The target is the recombinase XerC from Corynebacterium.

Target sequence: MHPNDVYKNKPTSVPDSTWDEIGEFVCQTVTDFINTCDTNVTRRRFEDIRNATTKHIKYCYEMGYDLDYAVIFDDEIIQQSVATNTHLTTGSQGAIRSKLTLVGETLNPNFEGKRRYHTYARSKTTQPYTASEQQRIWQWANSRLRTEERLTMKQVIVACGLGGGLKYGEAVNLRMRDVFLDAGGACLHVGERIVPVVADWDEGLRQRLRANPNPDEYLIYPDMQRRDKIMNRFITEEPNAAVLVPTFEKMRVTWIAEHMKHFVPDTAIANAAGVKSLRNYERFRPAEQSLEQFRGLMHRAETKQAGLVVVK

Starting minibinder sequence: MTKDEQYEAQKKELSRKHNEAYEEYISSKPSSEEEKEAVRKAYMKVWAELKKKYMKVLEAQEKHRKEEKK

The predicted pose of the binder on its target:
Amino acid sequence: MHPNDVYKNKPTSVPDSTWDEIGEFVCQTVTDFINTCDTNVTRRRFEDIRNATTKHIKYCYEMGYDLDYAVIFDDEIIQQSVATNTHLTTGSQGAIRSKLTLVGETLNPNFEGKRRYHTYARSKTTQPYTASEQQRIWQWANSRLRTEERLTMKQVIVACGLGGGLKYGEAVNLRMRDVFLDAGGACLHVGERIVPVVADWDEGLRQRLRANPNPDEYLIYPDMQRRDKIMNRFITEEPNAAVLVPTFEKMRVTWIAEHMKHFVPDTAIANAAGVKSLRNYERFRPAEQSLEQFRGLMHRAETKQAGLVVVK
Amino acid sequence: MTKDEQYEAQKKELSRKHNEAYEEYISSKPSSEEEKEAVRKAYMKVWAELKKKYMKVLEAQEKHRKEEKK
């Protein structure tokens, strides 16, 4: 199949200016899938996959994701994209998600959807948000003007992710009694571990505490019973297609990488992250750690005395 | 001692009290569901008290810092 065979006419669901930006990539993506897929694809199944892929790429472009198979074919991003179809039934959303999962498995060799193993290999391929992307996420989290509640929920999500490096399941199950303030700022009790929250991202936690919440209520969307549906509700309530909605996996990887960049000791990062080692994240360690700037710390000249004093 | 140093000292003491209460909570060994619930409720009450005090200190410190700028 050639890219020119994907659409006879531009899809009416995509504005002309947007199609000028994404159309070539859409057609190439569908072509790559059809030419790589080892199963027969009927005309109807082709059209369903083409239309789902078009809508997903449009969503990713509007959210500010790089149009790269390794970026856009991610389980959380697919879930966000599918959730924008608020007028469709859960079954119809599931069918679209299944098609995008098939495309992602075909075109992204590191894709880890529902049908794939969610472990070590996924952690090795996920990239942190760039400084520019982090600034856009910060602006997104702080820019909602309609309600204090919606603003606070965006701020709490980034506090858990970029502030604390939490996994999705950890964040959605925190209760207000798990949030506390130490002398330096906000902290989270995640099981038996304590996670210090990066101050730049902590505003949502401060706002929740000011509201005098019930200590037993959930931190994120306290009235919602289905904790596995938090992001679906969040996407539905935040349908702004012009902003980058972060994923927990990329936020966690970003949080780890940022601590490495600030020379936080590996054991402190690993303990706060709830992992035994940072082996899967070694690729984010700054390549240019100048030994010159750390020579003073290595000498420990400030603690030298005439008689040796051994501290425990 | 400056006012700001006093607020920082108050925050440190409240943090110490929180850590002490939390350690007591997680190290408890309740023998029944009734005792477990009682221990949990006691901790939540201390949590709420310490949170209120800490937020008051933060608000006072923020107000003081604003007054110093005028």
């Amino acid at each position: 199949m050639h890219p020119n065979d994907v659409y006879k006419n531009k899809p009416t669901s995509v504005p002309d200016s947007t199609w000028d930006e994404i159309g070539e990539f859409v057609c190439q993506t569908v072509t790559d899938f059809i030419n790589t897929c080892d199963t027969n694809v009927t005309r109807r199944r082709f059209e369903d996959i083409r239309n789902a892929t078009t809508k997903h790429i449009k969503y990713c472009y509007e959210m500010g994701y790089d149009l790269d198979y390794a970026v856009i074919f991610d389980d959380e991003i697919i879930q966000q994209s599918v959730a924008t179809n608020t007028h469709l039934t859960t079954g119809s959303q599931g069918a679209i998600r299944s098609k995008l999962t098939l495309v992602g498995e075909t075109l992204n060799p590191n894709f880890e959807g529902k049908r794939r193993y969610h472990t070590y290999a996924r952690s090795k391929t996920t990239q942190p948000y760039t400084a520019s992307e982090q600034q856009r996420i910060w602006q997104w989290a702080n820019s909602r003007l309609r309600t204090e509640e919606r603003l606070t929920m965006k701020q709490v999500i980034v506090a858990c992710g970029l502030g604390g490096g939490l996994k999705y399941g950890e964040a959605v199950n925190l209760r207000m009694r798990d949030v506390f303030l130490d002398a330096g700022g906000a902290c989270l009790h995640v099981g038996e571990r304590i996670v210090p929250v990066v101050a730049d991202w902590d505003e949502g936690l401060r706002q929740r505490l000011r509201a005098n919440p019930n200590p037993d209520e959930y931190l994120i969307y306290p009235d919602m019973q289905r904790r596995d549906k938090i992001m679906n509700r969040f996407i539905t309530e935040e349908p702004n297609a012009a902003v980058l909605v972060p994923t927990f996996e990329k936020m966690r990887v970003t949080w780890i990488a940022e601590h490495m960049k600030h020379f936080v000791p590996d054991t402190a990062i690993a303990n706060a992250a709830g992992v035994k080692s940072l082996r899967n994240y070694e690729r984010f360690r700054p390549a240019e750690q100048s030994l010159e700037q750390f020579r003073g710390l290595m000498h420990r000249a400030e603690t030298k005395q005439a008689g040796l004093v051994v501290v425990k | 001692m400056t006012k700001d140093e006093q607020y920082e000292a108050q925050k440190k003491e409240l943090s110490r009290k929180h850590n002490e209460a939390y350690e007591e909570y997680i190290s408890s060994k309740p023998s029944s569901e009734e005792e477990k619930e009682a221990v949990r409720k006691a901790y939540m009450k201390v949590w709420a008290e310490l949170k209120k005090k800490y937020m008051k200190v933060l608000e006072a410190q923020e107000k003081h810092r604003k007054e110093e700028k005028k």

All structures and outcomes here are computed, not measured, with each effect judged by comparing predicted interfaces.

## Design 1: positions 8 and 58

The starting binder, the first baseline, receives serine in place of Glu8 and alanine in place of Leu58. Glu8, on helix 1, grazes target Ala183, while Leu58, on helix 2, lightly contacts target Leu181 and Arg206.

The calculation strongly disfavors the pair. No reliable binding pose emerges, a result that such marginal contacts do not explain.

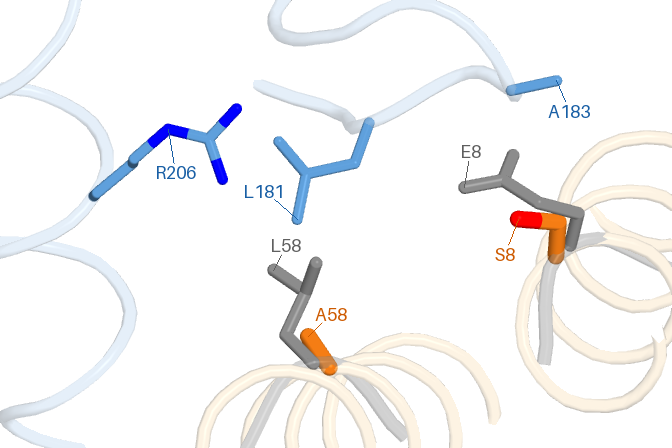
Alanine for Leu58 and serine for Glu8, overlaid on the baseline pose, with old side chains gray, new ones orange, and target Leu181, Ala183 and Arg206 blue. In every panel, a dashed line is a polar contact in that particular model; the text follows the consensus of the predictions, so the two can differ.

## Design 2: positions 18, 47 and 54

This design has leucine in place of His18, valine in place of Trp47 and alanine in place of Tyr54. His18 rests on target Phe180 and hydrogen-bonds to His189. Trp47 lies against target Met176, Arg177, Leu209 and Pro215, with hydrogen bonds to the backbone of Arg177 and Val179. Tyr54 covers target Leu181 and Asp182 and bonds to the latter's backbone.

The predicted effect is strongly negative, and the binder's position becomes uncertain. The aliphatic replacements probably sacrifice both ring packing and hydrogen bonding, though their separate costs are unknown.

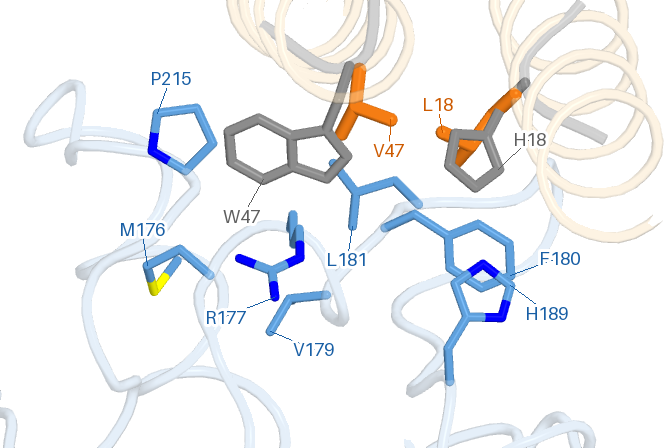
Valine for Trp47 and leucine for His18, overlaid on the baseline pose near target Arg177, Phe180, His189 and Pro215.

## Design 3: positions 11 and 51

The mutations are glutamate in place of Lys11, which brushes target Ala183, and arginine in place of Lys51. Lys51 lies along target Leu209 and hydrogen-bonds to its backbone and to Asn212.

Predicted affinity decreases sharply, with no dependable pose. Arginine keeps the charge, but its broad tip may not fit where lysine does. The charge reversal at position 11 could also contribute.

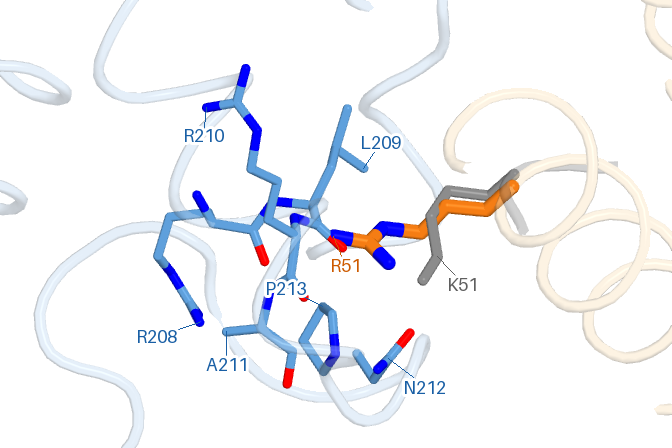
Arginine for Lys51, overlaid on the baseline pose beside target Leu209 and Asn212.

## Design 4: positions 22, 44 and 54

Serine goes in place of Tyr22, and arginine in place of both Met44 and Tyr54. Tyr22 leans on target His189 and hydrogen-bonds to the Gly191 backbone. Met44 contacts target Arg177, Pro215 and Asp216, and Tyr54 meets target Leu181 and Asp182.

The modelled interface deteriorates severely, leaving no trustworthy placement. Losing two aromatic rings is a plausible cause, as is bringing a positive charge near target Arg177.

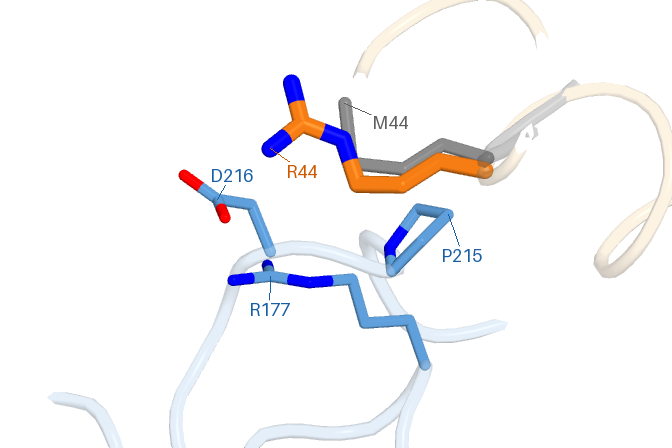
Arginine for Met44, overlaid on the baseline pose among target Arg177, Pro215 and Asp216.

## Design 5: positions 22 and 48

Here the binder has tryptophan in place of Tyr22 and phenylalanine in place of Ala48. Tyr22 contacts target His189 and the Gly191 backbone, whereas Ala48 has no consistent partner.

The calculation favors this design, which becomes the baseline. Trp22 stays against target His189 but gives up the Gly191 hydrogen bond, and Phe48 reaches target Asn212 and Pro215. The larger rings probably bury more surface, although neither can be credited alone.

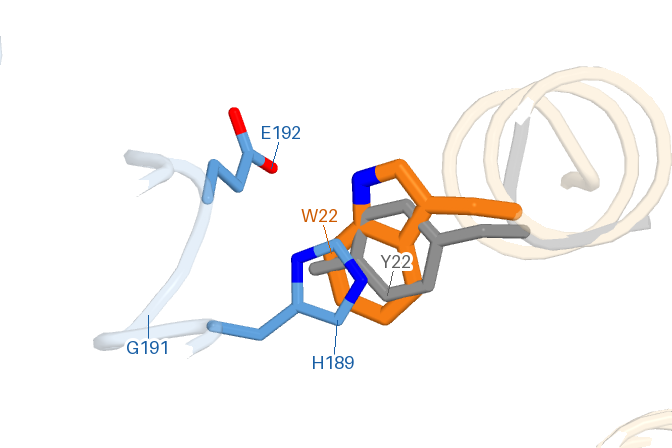
Tryptophan for Tyr22, with target His189, Gly191 and Glu192.

## Design 6: positions 22 and 44

Asparagine in place of Trp22 accompanies alanine in place of Met44. In the baseline, Trp22 sits against target His189, and Met44 against target Arg177, Pro215 and Asp216.

There is a large decrease in predicted affinity, and the binder cannot be placed with confidence. Both side chains shrink, which likely removes packing from both helices at once.

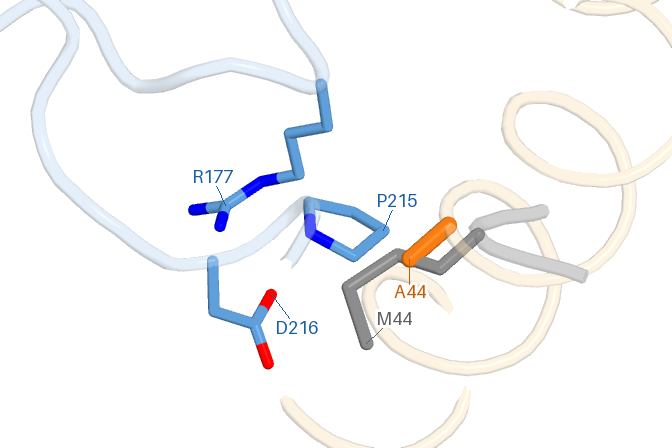
Alanine for Met44, with target Arg177, Pro215 and Asp216.

## Design 7: positions 22 and 40

The binder takes isoleucine in place of Trp22, the partner of target His189, and histidine in place of Arg40. Arg40 forms a salt bridge with target Asp216 but lies near the target's similarly charged Arg177.

The predicted effect is large and negative. The pose shifts: Ile22 meets target Phe180, and His40 contacts target Arg177 and hydrogen-bonds to Asp216. Binder His18 loses its bond to target His189, and binder Phe48 leaves target Asn212. Any relief of repulsion seems outweighed by the lost salt bridge and ring contacts.

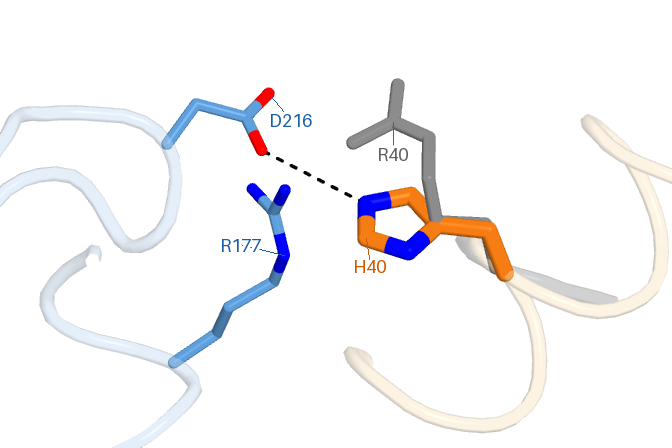
Histidine for Arg40, with target Arg177 and Asp216.

## Design 8: positions 11, 22, 58 and 59

This design combines glutamate in place of Lys11, serine in place of Trp22, methionine in place of Leu58 and arginine in place of Glu59. Trp22 rests on target His189. The others only skim the target: Lys11 at Ala183, Leu58 at Leu181 and Arg206, and Glu59 at Arg210.

The combination is heavily disfavored by the calculation and yields no credible pose. Serine probably cannot replace the ring's packing, and Arg59 may repel target Arg210.

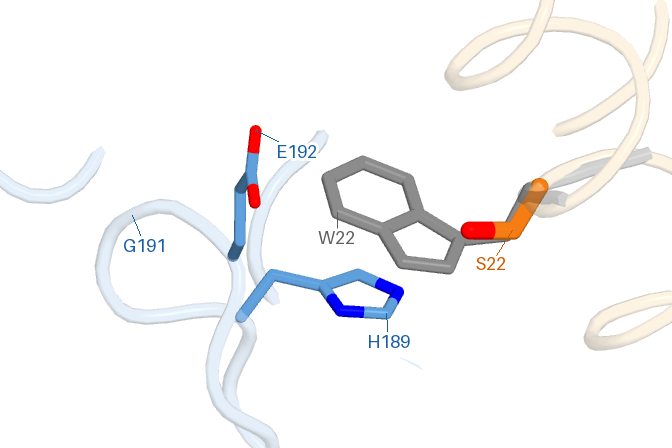
Serine for Trp22, overlaid on the baseline pose near target His189, Gly191 and Glu192.

## Design 9: positions 22, 44, 55 and 59

Aspartate appears in place of both Trp22 and Glu59, arginine in place of Met44, and glutamate in place of Met55. Trp22 contacts target His189, and Met44 target Arg177, Pro215 and Asp216. Met55 lies against target Arg210, which Glu59 just reaches.

Predicted affinity decreases steeply, and no convincing complex forms in the model. Three packing residues become charged, which is likely costly where water is excluded.

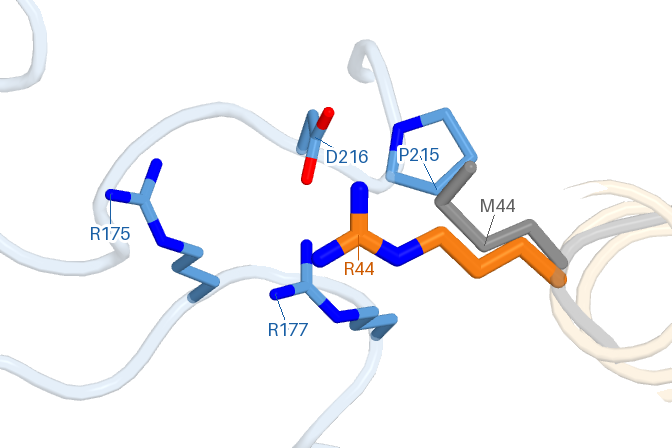
Arginine for Met44, overlaid on the baseline pose with target Arg175, Arg177, Pro215 and Asp216.

## Design 10: positions 12, 48, 55 and 59

The mutations are asparagine in place of Lys12, leucine in place of Phe48, phenylalanine in place of Met55 and aspartate in place of Glu59. Lys12 grazes target Ala183, and Phe48 covers target Asn212 and Pro215. Met55 contacts target Arg210, as does Glu59, faintly.

The modelled interface improves, and all four mutations carry forward. Phe55 spans target Leu181, Leu209 and Arg210, while Asp59 forms a salt bridge with that arginine. Asn12 remains marginal, and Leu48 makes no persistent contact. The added hydrophobic packing and charge pairing probably outweigh the contacts lost at position 48.

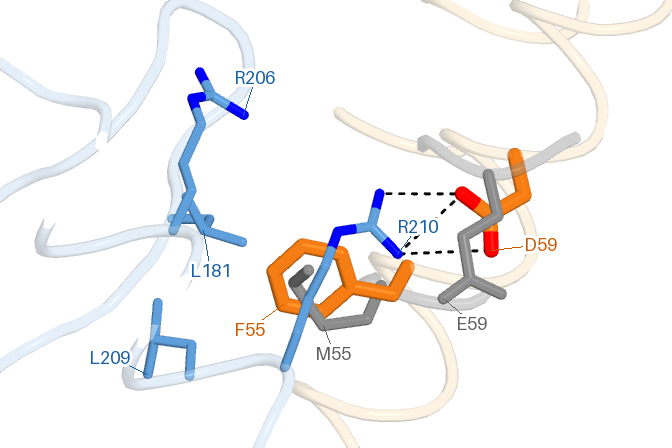
Phenylalanine for Met55 and aspartate for Glu59, with target Leu181, Arg206, Leu209 and Arg210.

## Design 11: positions 15, 58 and 69

Alanine goes in place of both Ser15 and Lys69, and aspartate in place of Leu58. Ser15 sits against target Asp182, Leu58 brushes target Arg206 and Arg210, and Lys69 has no lasting target contact.

Predicted affinity increases, making this the baseline. Asp58 forms salt bridges with both arginines, Ala15 contacts target Phe180 as well as Asp182, and Ala69 stays uninvolved. Elsewhere, binder Glu8 and Asn12 engage target Ala183, binder Trp22 gains a hydrogen bond to target His189, and binder Met44 leaves target Arg177. Charge complementarity and a snug methyl group may both help.

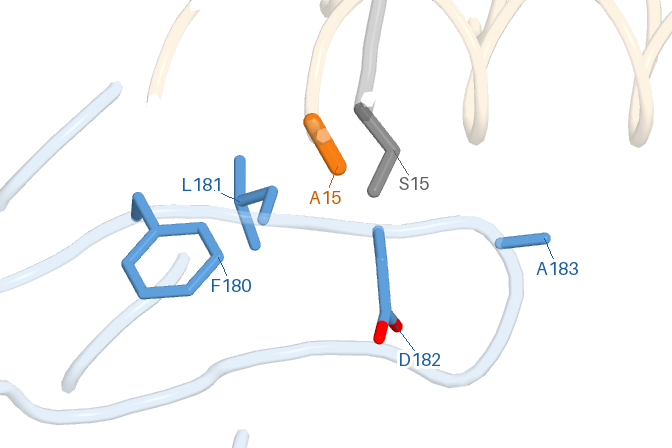
Alanine for Ser15, with target Phe180, Leu181, Asp182 and Ala183.

## Design 12: positions 18, 36 and 55

This design has tyrosine in place of His18, arginine in place of Lys36 and methionine in place of Phe55. His18 contacts target Phe180 and His189, hydrogen-bonding to the latter. Lys36 skims target Asn4, and Phe55 covers target Leu181, Leu209 and Arg210.

The modelled interface deteriorates greatly. Tyr18 keeps the histidine's contacts and Arg36 has no stable partner, but Met55 retains only target Arg210. Binder Glu8 and Asn12 lose their interactions with target Ala183, although binder Met44 regains target Arg177. Uncovering the two leucines is a likely cost, and the bulkier tyrosine may also nudge helix 1.

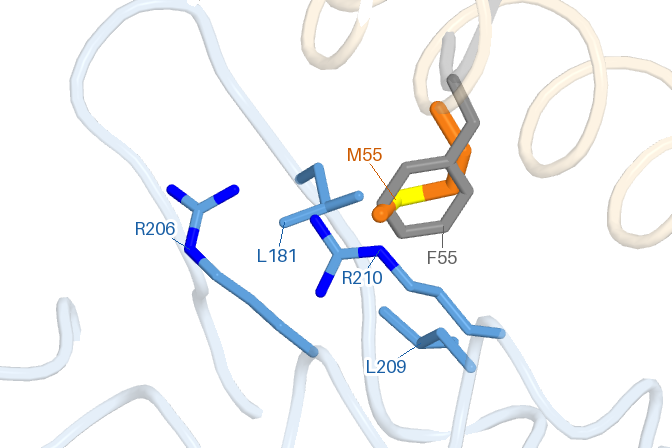
Methionine for Phe55, with target Leu181, Arg206, Leu209 and Arg210.

## Design 13: positions 8, 15, 18 and 47

Tryptophan stands in place of both Glu8 and His18, lysine in place of Ala15, and methionine in place of Trp47. Glu8 meets target Ala183, Ala15 target Phe180 and Asp182, and His18 target Phe180 and His189. Trp47 nestles among target Met176, Arg177, Leu209 and Pro215 and bonds to the target backbone.

The calculation disfavors this set by a wide margin and finds no reliable pose. Larger residues may crowd helix 1 against the target, while methionine cannot reproduce the indole's hydrogen bonding.

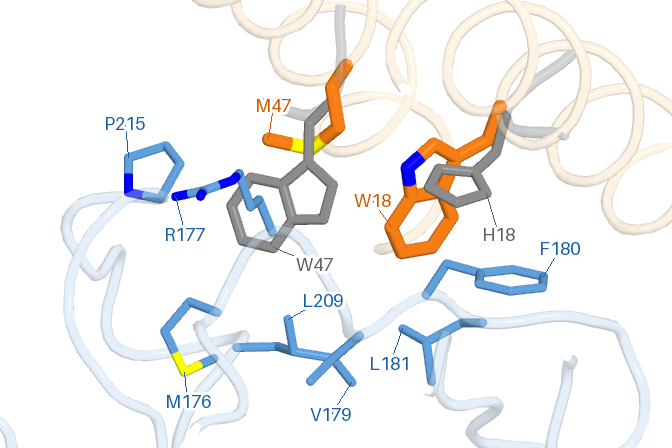
Methionine for Trp47 and tryptophan for His18, overlaid on the baseline pose near target Met176, Arg177, Phe180, Leu209 and Pro215.

## Design 14: positions 15, 18, 25 and 55

The binder receives methionine in place of Ala15, serine in place of His18, isoleucine in place of Tyr25 and aspartate in place of Phe55. Ala15 and His18 share target Phe180 and also contact target Asp182 and His189, respectively. Tyr25 grazes target Arg177, and Phe55 lies across target Leu181, Leu209 and Arg210.

A strongly negative effect is predicted, with the pose unresolved. Aspartate probably suits the leucines poorly despite the nearby arginine, and the size changes at positions 15 and 18 may spoil packing around target Phe180.

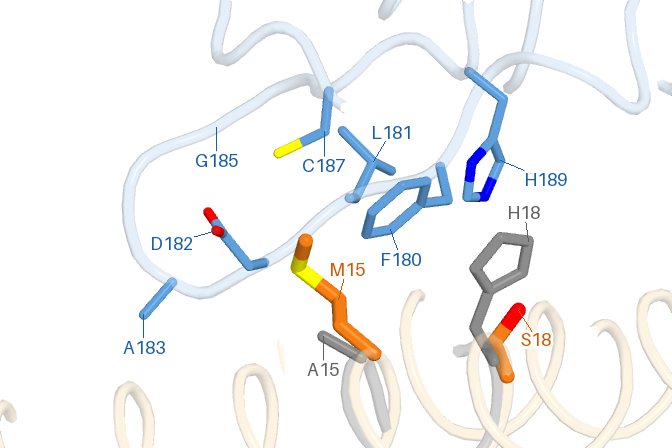
Methionine for Ala15 and serine for His18, overlaid on the baseline pose beside target Phe180, Asp182 and His189.

## Final sequence and interface

Design 11 is the best overall, with a confidently modelled interface that is strongly favored over the start. It carries Asn12, Ala15, Trp22, Leu48, Phe55, Asp58, Asp59 and Ala69.

Final sequence: MTKDEQYEAQKNELARKHNEAWEEYISSKPSSEEEKEAVRKAYMKVWLELKKKYFKVDDAQEKHRKEEAK

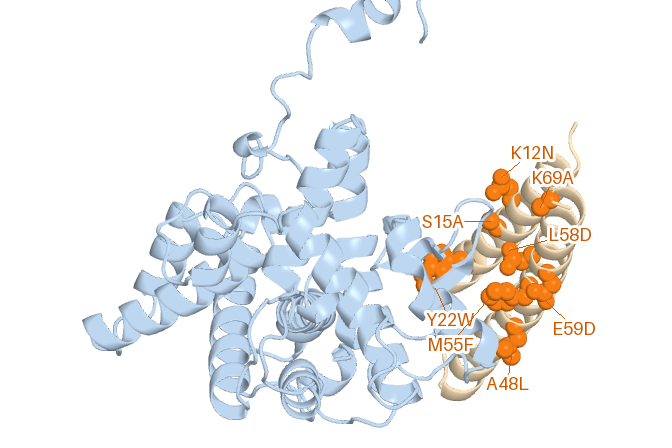
The whole final complex, with the target pale blue, the binder pale orange and side chains that differ from the start as orange spheres.

Because the mutations come in groups, preferences at single positions are inferences. On binder helix 1, the predictions favor a small residue at 15, histidine at 18 and an aromatic ring at 22, together covering target Phe180, Asp182 and His189.

On helix 2, they favor keeping Met44, Trp47 and Tyr54 for packing, with Trp47, Lys51 and Tyr54 hydrogen-bonding to the target backbone. They also favor phenylalanine at 55 over target Leu181 and Leu209, and matched charges on either side: binder Arg40 against target Asp216, and aspartates at 58 and 59 facing the target's Arg206 and Arg210 patch.

The calculation disfavors designs that remove the rings at 18, 22, 47, 54 or 55, enlarge position 15, or put charge at the packing positions 44 and 55. Even the conservative arginine at 51 warrants caution.